# Recognising a loop-rich surface: a nanobody against an ester cyclase

Loops pose a particular problem for a binder. Much of what they offer is exposed backbone, whose polar groups give up their water profitably only when a partner arrives at the right distance and angle. The site considered here, on an ester cyclase from a Bacteroidota bacterium, is mostly loop, with nonpolar side chains and a few charges scattered through it.

Target sequence: MNKNEELVRNVFKVWETGNTEEIEQYTDSNFMEHTPDPAFKSDKKGIEYVKDLISTYREAFSNLKVDIKQVITNENKAVVYSTFKGKHTGMLNDIPPTNKEVSFDNIDIMEINNGKISGHWGIADNLNLMMQIGVLTEAELHPH

Starting nanobody: EVQLVESGGGLVQAGGSLRLSCVASGIGANVNNMAWYRQPPGNERDWVATILGDTLSYADSVKGRFTVSRDNAKNTLYLQMNSLEPEDTATYYCWDIRLKIWGQGTLVTVSS

The two are predicted to dock like this:
């Protein structure tokens, strides 16, 4: 396992444990989020944004697990395909708990400089998540 | 301006039942996407139940005892509470998920 793959796997371990202070050893002080979630209302930047995001997901989902499906690396980037799994037992972006089991896919692109993550782009399958917890139905997805 | 008003709280013996109401009023008011919360004395608000369209969800502590329903013609959300226990003593609030507004609350006291 190369060092960049080990780095990103360690980051996702923090999502599973909730020990958010550990993110500091993996993240550059000038870290930039390039695809911030507009529904996630945080005025924090850099590492503190990352800690806040992890804490938010940990509060929303109990027994959170990250099933890493693929990791593709080069010298300064990693792409991670993963599935987040858990139970919706807490507040999620003003959505109260539903106690539904969830399983939703994520793609994360991480920029790596000097052995630390310096940038992130991400896409989550939020449509699937919203259908699983009952916010959206198949009927609401039909145009007519 | 939409307002939510809870009612139906009161004093009840353990093992008893109560039905709470939450009436939504104002332009655009509905009860399609709602939740019930409760705040025990001296504690934070705890989630009780969620209704999203036709999908119902309940906290483990109230499953089988509490039932959420609605009457759309009256813009009213209900919480039927059966087999009440002293631990159910709390102020009960309804919450509109889309508008992000709380009702005023209704106190339920369950005596042993």
């Amino acid at each position: 396992m190369n060092k960049n793959e080990e780095l990103v796997r360690n980051v996702f371990k923090v999502w599973e444990t909730g020990n958010t202070e550990e993110i500091e050893q993996y993240t550059d002080s000038n870290f930039m989020e390039h695809t911030p979630d507009p529904a996630f209302k945080s005025d924090k930047k850099g590492i503190e944004y990352v800690k806040d995001l992890i804490s938010t997901y940990r509060e929303a989902f109990s027994n959170l697990k990250v099933d890493i499906k693929q990791v593709i690396t080069n010298e300064n980037k990693a792409v991670v395909y993963s599935t987040f799994k858990g139970k919706h037992t807490g507040m999620l972006n003003d959505i109260p708990p539903t106690n539904k089991e969830v399983s939703f896919d994520n793609i994360d692109i991480m920029e790596i400089n000097n052995g630390k993550i310096s940038g992130h782009w991400g896409i989550a399958d939020n449509l699937n998540l919203m259908m699983q917890i009952g916010v959206l139905t198949e009927a609401e997805l039909h145009p007519h | 301006e939409v307002q939510l008003v809870e009612s139906g709280g009161g004093l009840v013996q353990a093992g008893g039942s109560l039905r709470l109401s939450c009436v939504a009023s104002g332009i655009g008011a509905n009860v399609n996407n709602m939740a019930w919360y409760r705040q025990p004395p001296g504690n934070e608000r705890d989630w009780v139940a969620t209704i999203l369209g036709d999908t119902l969800s309940y906290a483990d502590s109230v499953k089988g005892r509490f039932t959420v329903s609605r009457d759309n013609a009256k813009n009213t959300l209900y919480l039927q509470m059966n087999s009440l226990e002293p631990e159910d003593t709390a102020t009960y609030y309804c919450w509109d998920i889309r508008l992000k507004i709380w009702g005023q609350g209704t106190l339920v006291t369950v005596s042993s």

All structures and outcomes here are computed predictions, judged by a model's score for the interface, and none is measured. Residues are numbered sequentially along each chain, without an antibody numbering scheme.

The site comprises two main stretches of the target, D94 to K100 and I133 to E140. The starting nanobody meets the first with its CDR loops and framework residue W47. Each trial changes the binder in the best design so far and is compared with that design.

## 1. T50E/K100T

Binder T50, in CDR2, hydrogen-bonds to the backbone of target P97. Binder K100, in CDR3, forms a salt bridge with target D94, though it lies near the like charge of K41. The variant is inferior by the score and has no reliable pose. Giving up both polar contacts may outweigh any relief from repulsion.

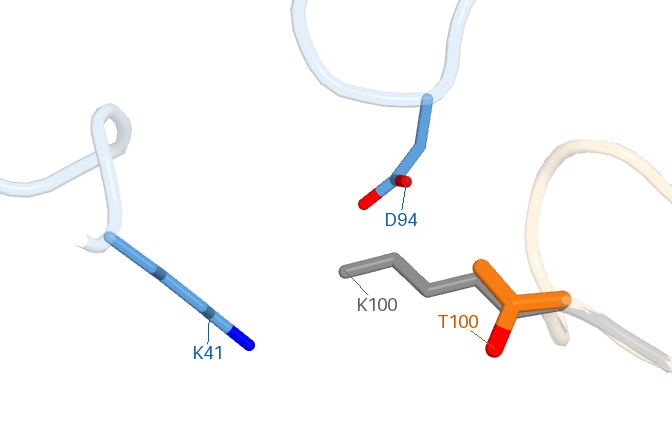
Binder K100T on the earlier pose, near target K41 and D94, with the old side chain gray, the new one orange and target residues blue. Only one of the repeated predictions is pictured each time, with dashes for its possible hydrogen bonds; the text goes by what most predictions agree on, which may be fewer bonds.

## 2. T50V/L52F

The T50 hydrogen bond is again involved, along with CDR2 residue L52, which grazes target T98 and I133 to V135. The pair is predicted to be damaging, and the binder's placement becomes uncertain. Valine has threonine's shape without its hydroxyl, so the lost bond is a plausible cause, as is phenylalanine's bulk.

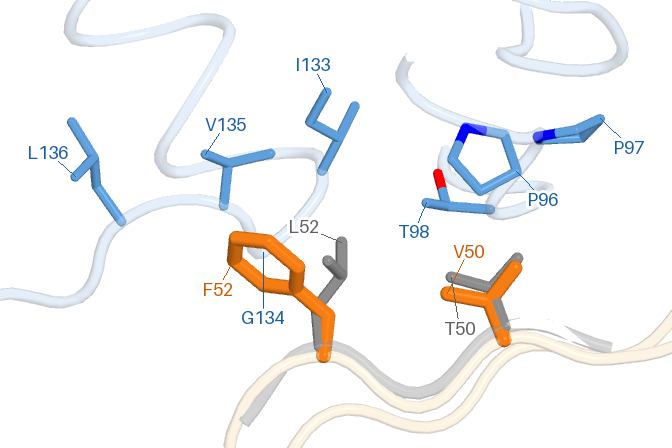
T50V/L52F on the earlier pose, beside target P96 to T98 and I133 to L136.

## 3. T55V/Y58R

In CDR2, T55 brushes target K100 and G134, while Y58 makes a backbone hydrogen bond to target N99. By the score this variant is inferior, with no dependable pose. Arginine could keep a backbone bond, so the contacts offer no clear explanation.

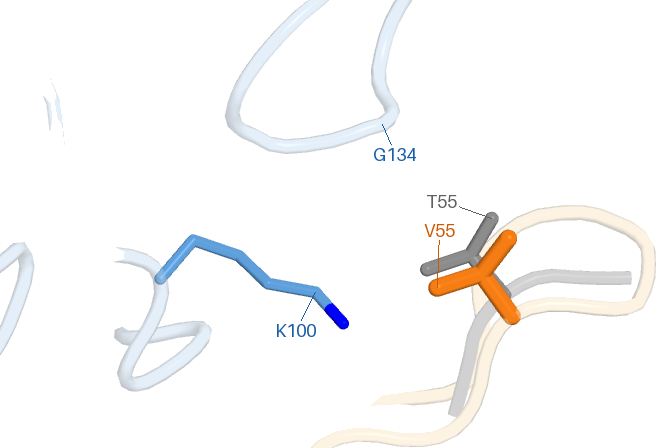
T55V on the earlier pose, near target K100 and G134.

## 4. L56T/W95K

L56 of CDR2 lightly touches target K100, and W95 of CDR3 skims target D94 and P96. The changes are predicted to be damaging, and no convincing complex emerges. Both replace hydrophobic groups with polar ones, which might disturb the nanobody's own packing.

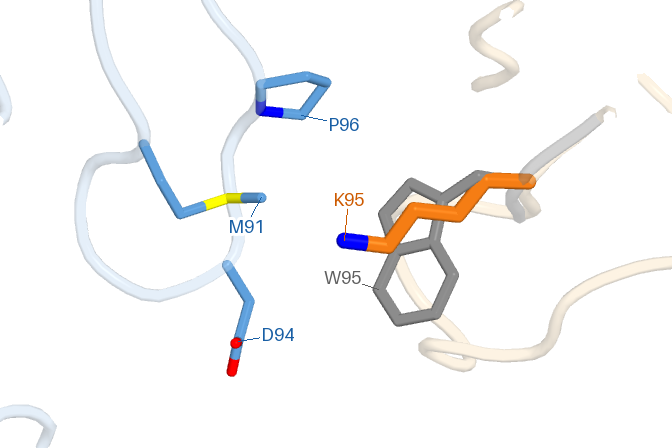
W95K on the earlier pose, near target M91, D94 and P96.

## 5. T55Y/Y58L

These changes revisit T55, at the edge of target K100 and G134, and Y58, bonded to N99. The result is inferior by the score and lacks a trustworthy pose. A tyrosine ring may be too large for position 55, although its effect cannot be separated from the leucine's.

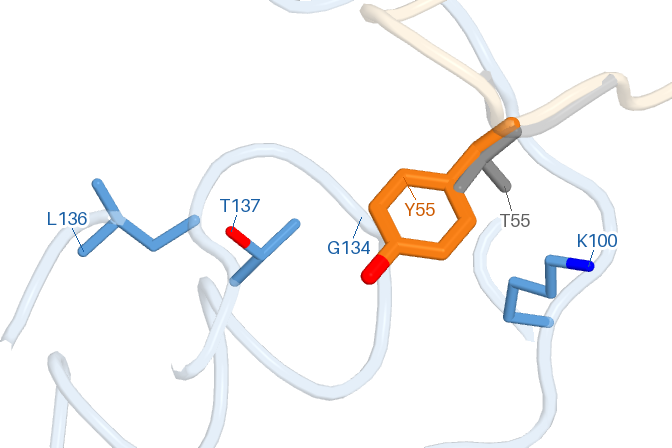
T55Y on the earlier pose, with target K100, G134, L136 and T137.

## 6. N33R/S57A

N33 in CDR1 has no persistent contact. S57 in CDR2 rests on target T98 and hydrogen-bonds to its backbone. This pair is superior by the score and is carried forward.

R33 hydrogen-bonds to the backbone of target V135 and forms a salt bridge with E140. A57 packs against T98 and N99, while the backbone bonds from positions 57 and 58 disappear. Anchoring the second stretch of the site probably repays those losses, though alanine's fit may also contribute.

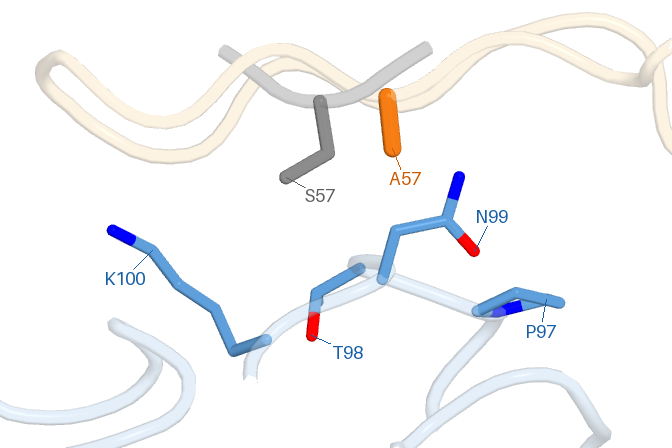
S57A beside target P97, T98, N99 and K100.

## 7. L52F/Y58N

L52 now lies against target G134, and Y58 has no lasting contact. The combination is predicted to be damaging. F52 reaches T98, I133 and G134, R33 gains a hydrogen bond to the G134 backbone, and N58 stays unengaged. These added contacts leave the decline unexplained.

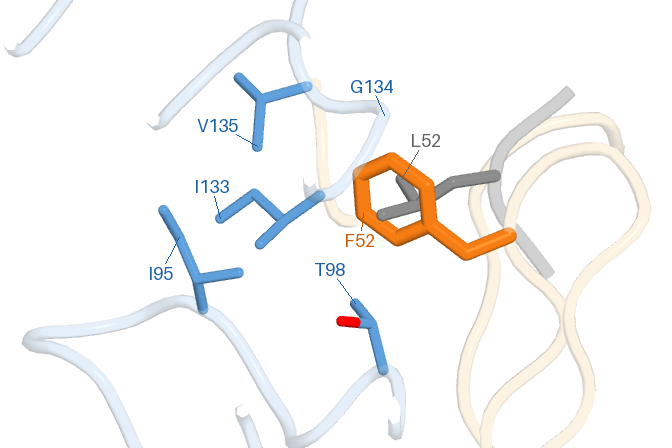
L52F among target T98, I133, G134 and V135.

## 8. T55I/A57Q

Binder T55 packs against target K100, and A57 against T98 and N99. The variant proves far inferior by the score, with no credible pose. Both side chains grow, suggesting that this face of CDR2 has little room to spare.

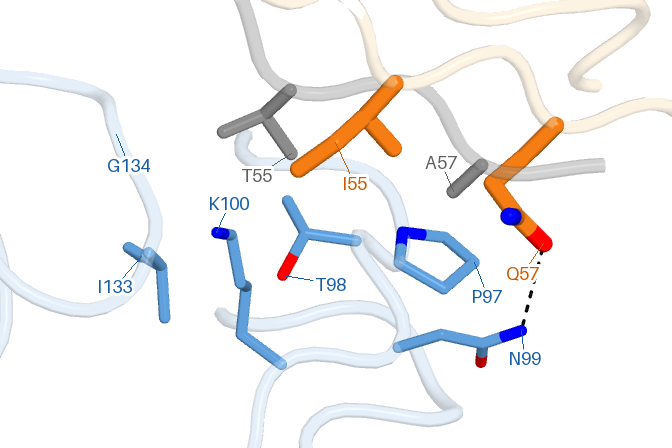
T55I/A57Q beside target P97 to K100, I133 and G134.

## 9. T50K/I97F

T50 holds the backbone of target P97, while I97 in CDR3 sits on P96. Replacing them is predicted to be severely damaging, and the pose is no longer secure. A long, charged lysine and a rigid ring may both fit poorly against the prolines.

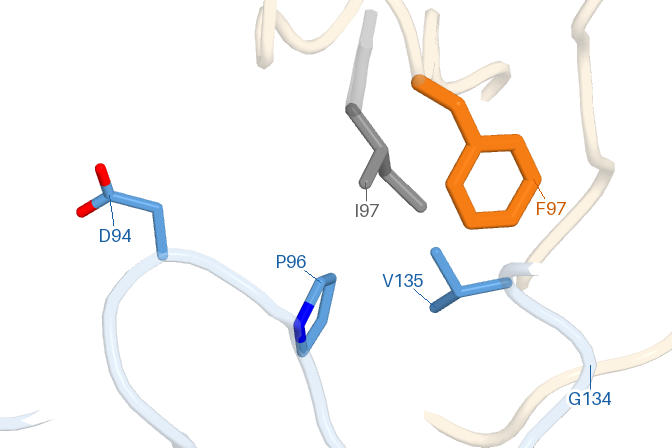
I97F near target D94, P96, G134 and V135.

## 10. R33A/K100G

R33 engages target V135 and E140, and binder K100 pairs with target D94. The new design is inferior by the score and cannot be placed with confidence. Removing salt bridges to both stretches at once is the likely cost.

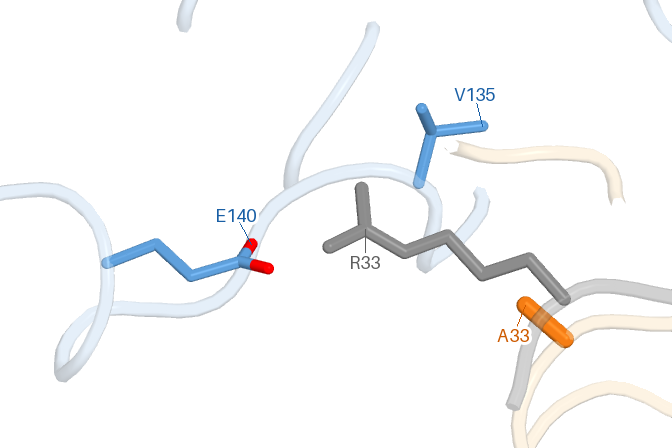
R33A near target V135 and E140.

## 11. G53P/L56I

Neither G53 nor L56, both in CDR2, makes steady contact with the target at this stage. The pair is predicted to be strongly advantageous and becomes the best design so far.

The new residues make no steady contact either, but neighbouring binder D54 gains a salt bridge with target K100. Proline and branched isoleucine both restrict backbone motion, so they may hold CDR2 in a shape suited to the site.

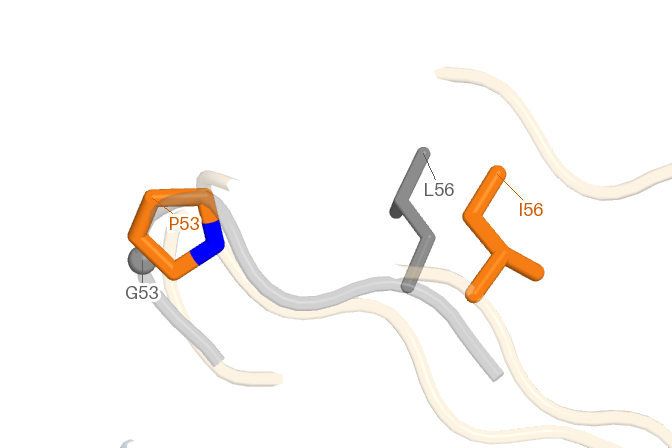
G53P/L56I, with no target residue close enough to be drawn.

## 12. D54K/A57L

Binder D54 pairs with target K100, and A57 lies against T98 and N99. By the score the variant is far inferior, and no reliable pose remains. The charge reversal would set lysine against lysine, while leucine may crowd position 57, as glutamine may have done.

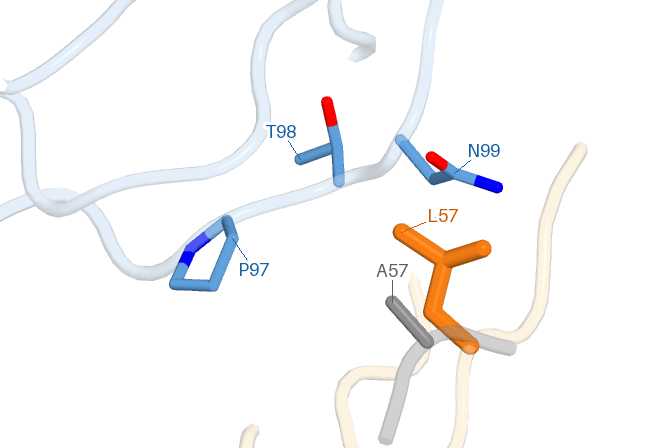
A57L beside target P97, T98 and N99.

## 13. R33E/L52V

R33 packs on target V135, bonds to its backbone and pairs with E140. L52 contacts T98 and G134. Together the changes are predicted to be damaging.

V52 keeps both contacts, but E33 only grazes G134 and V135, and the D54 salt bridge is lost. Glutamate seems the likelier culprit, since it cannot donate the hydrogen bond and shares the charge of E140.

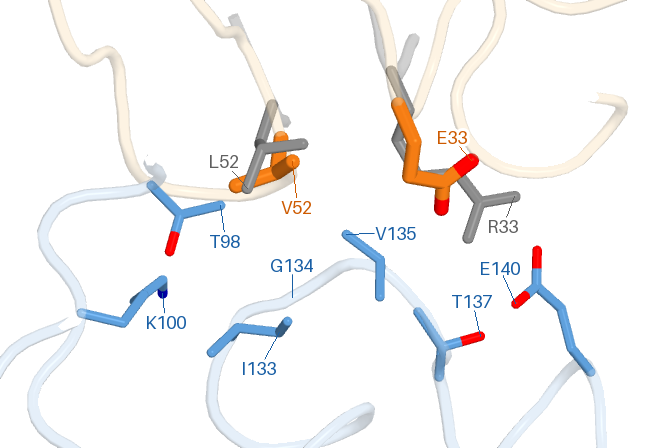
R33E/L52V near target T98, G134, V135 and E140.

## 14. R33G/T50S

R33 anchors target V135 and E140, while T50 bonds to the P97 backbone. The outcome is far inferior by the score.

S50 preserves that bond, but G33 has no stable contact and the binder shifts. P53 now meets target T137 and T55 meets T98, while D54 loses its salt bridge and I97 leaves V135. Without a side chain at 33, the binder probably loses its hold on the second stretch.

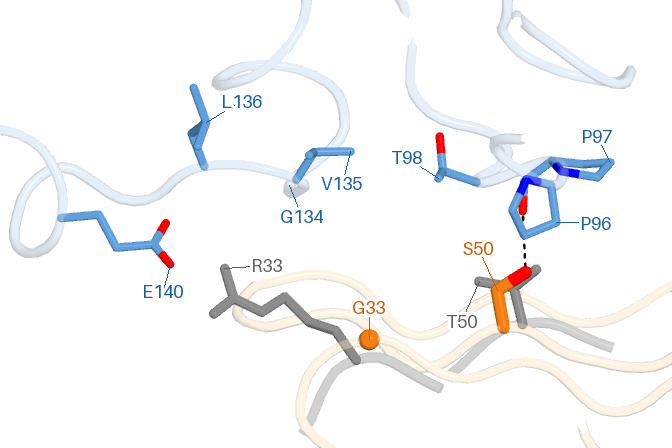
R33G/T50S with target P96 to T98, V135 and E140.

## 15. L52V/T55S

L52 packs against target T98 and G134, and T55 against target K100. These changes are predicted to be advantageous, and both are kept.

V52 retains T98, while S55 stays on K100 and hydrogen-bonds to the T98 backbone. Binder T50 gains packing on P96 and P97, and the backbone of P53 bonds to target K100. The D54 salt bridge and the contact of binder A35 with P96 are lost. Smaller side chains seem to let CDR2 settle closer.

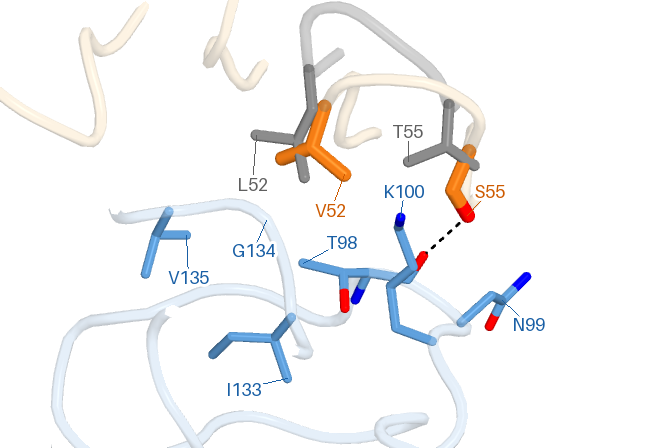
L52V/T55S beside target T98 to K100 and I133 to V135.

## 16. R33T/D54E

R33 still engages target V135 and E140, whereas D54 now only brushes target K100. The pair is predicted to be tolerated, scoring about the same, and is not carried forward.

T33 packs on V135 and bonds to the G134 backbone, while E54 remains peripheral. Binder P53, I97 and R98 gain packing on target G134, I95 and E140, respectively. The salt bridge from position 33 thus appears replaceable when other contacts hold this stretch.

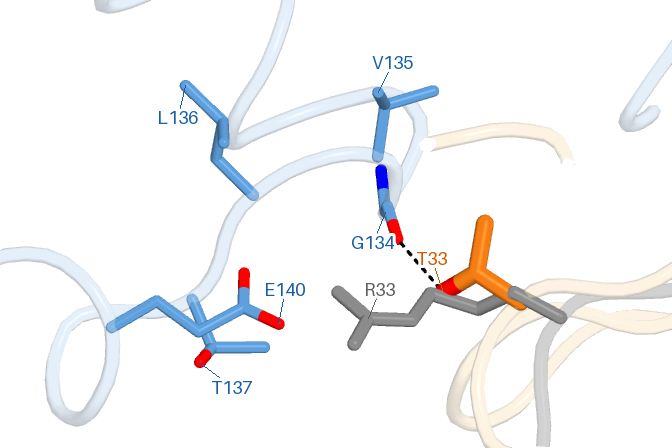
R33T near target G134, V135 and E140.

## 17. V52Y/P53L

V52 rests on target T98, and the P53 backbone bonds to target K100. The prediction is that this pair is severely damaging, with no dependable pose. Tyrosine may overfill position 52, and losing proline may loosen the loop.

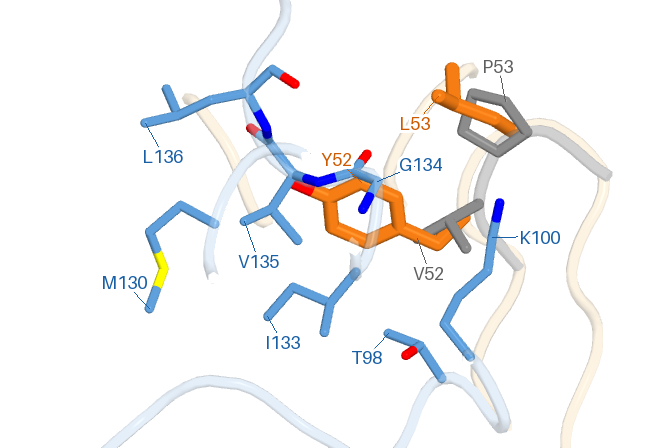
V52Y/P53L on the earlier pose, near target T98, K100 and I133 to L136.

## 18. T50W/I56N

T50 packs on target P96 and P97 and bonds to the P97 backbone, while I56 grazes N99. The variant is far inferior by the score, its placement uncertain. Tryptophan probably cannot fit threonine's space, and asparagine may support the loop less well.

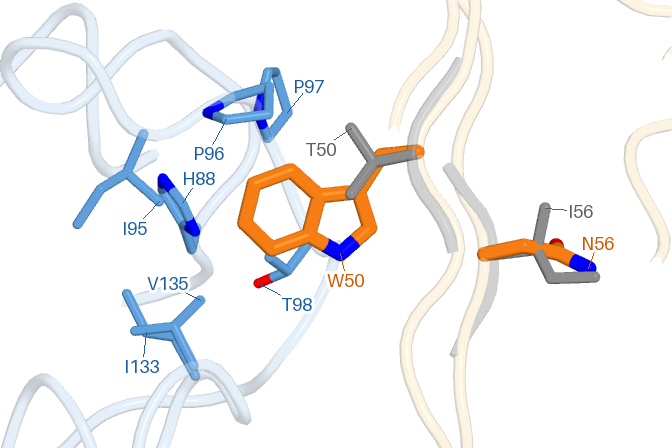
T50W/I56N on the earlier pose, near target I95 to T98, I133 and V135.

## What this target asks of a binder

The best design overall comes from trial 15 and carries N33R/L52V/G53P/T55S/L56I/S57A. It is far superior to the start by the score, and its interface is predicted with confidence.

Final nanobody: EVQLVESGGGLVQAGGSLRLSCVASGIGANVNRMAWYRQPPGNERDWVATIVPDSIAYADSVKGRFTVSRDNAKNTLYLQMNSLEPEDTATYYCWDIRLKIWGQGTLVTVSS

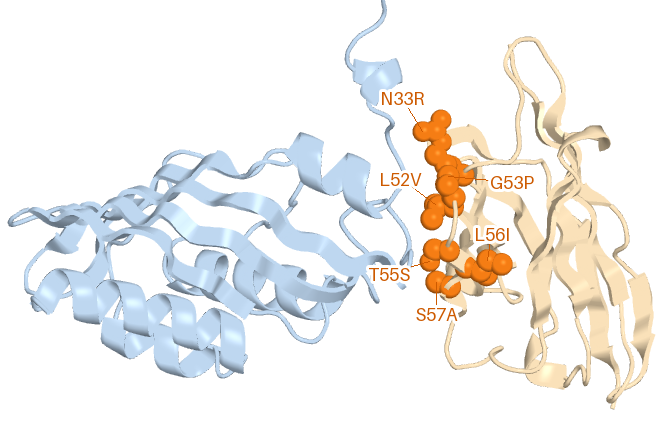
The whole final complex, with the target pale blue, the binder pale orange and side chains that differ from the start as orange spheres.

The predictions favor a compact CDR2 laid along target P96 to K100. Small hydroxyl side chains, T50 and S55, bond to the target backbone, while V52 and A57 supply close nonpolar packing. Binder W47 and I97 help cover the prolines, and P53 with I56 appears to shape the loop.

At the flanks, the predictions favor positive charge, with binder K100 facing target D94, and binder R33 and R98 facing E140. Position 33 seems to need a side chain that packs on V135 and donates a hydrogen bond to the nearby backbone, as both arginine and threonine do.

They disfavor large side chains at 50, 52, 55 and 57, loss of the hydroxyl at 50 or 55, and glycine, alanine or glutamate at 33. Because every change was tried with a partner, these preferences for single positions remain inferences.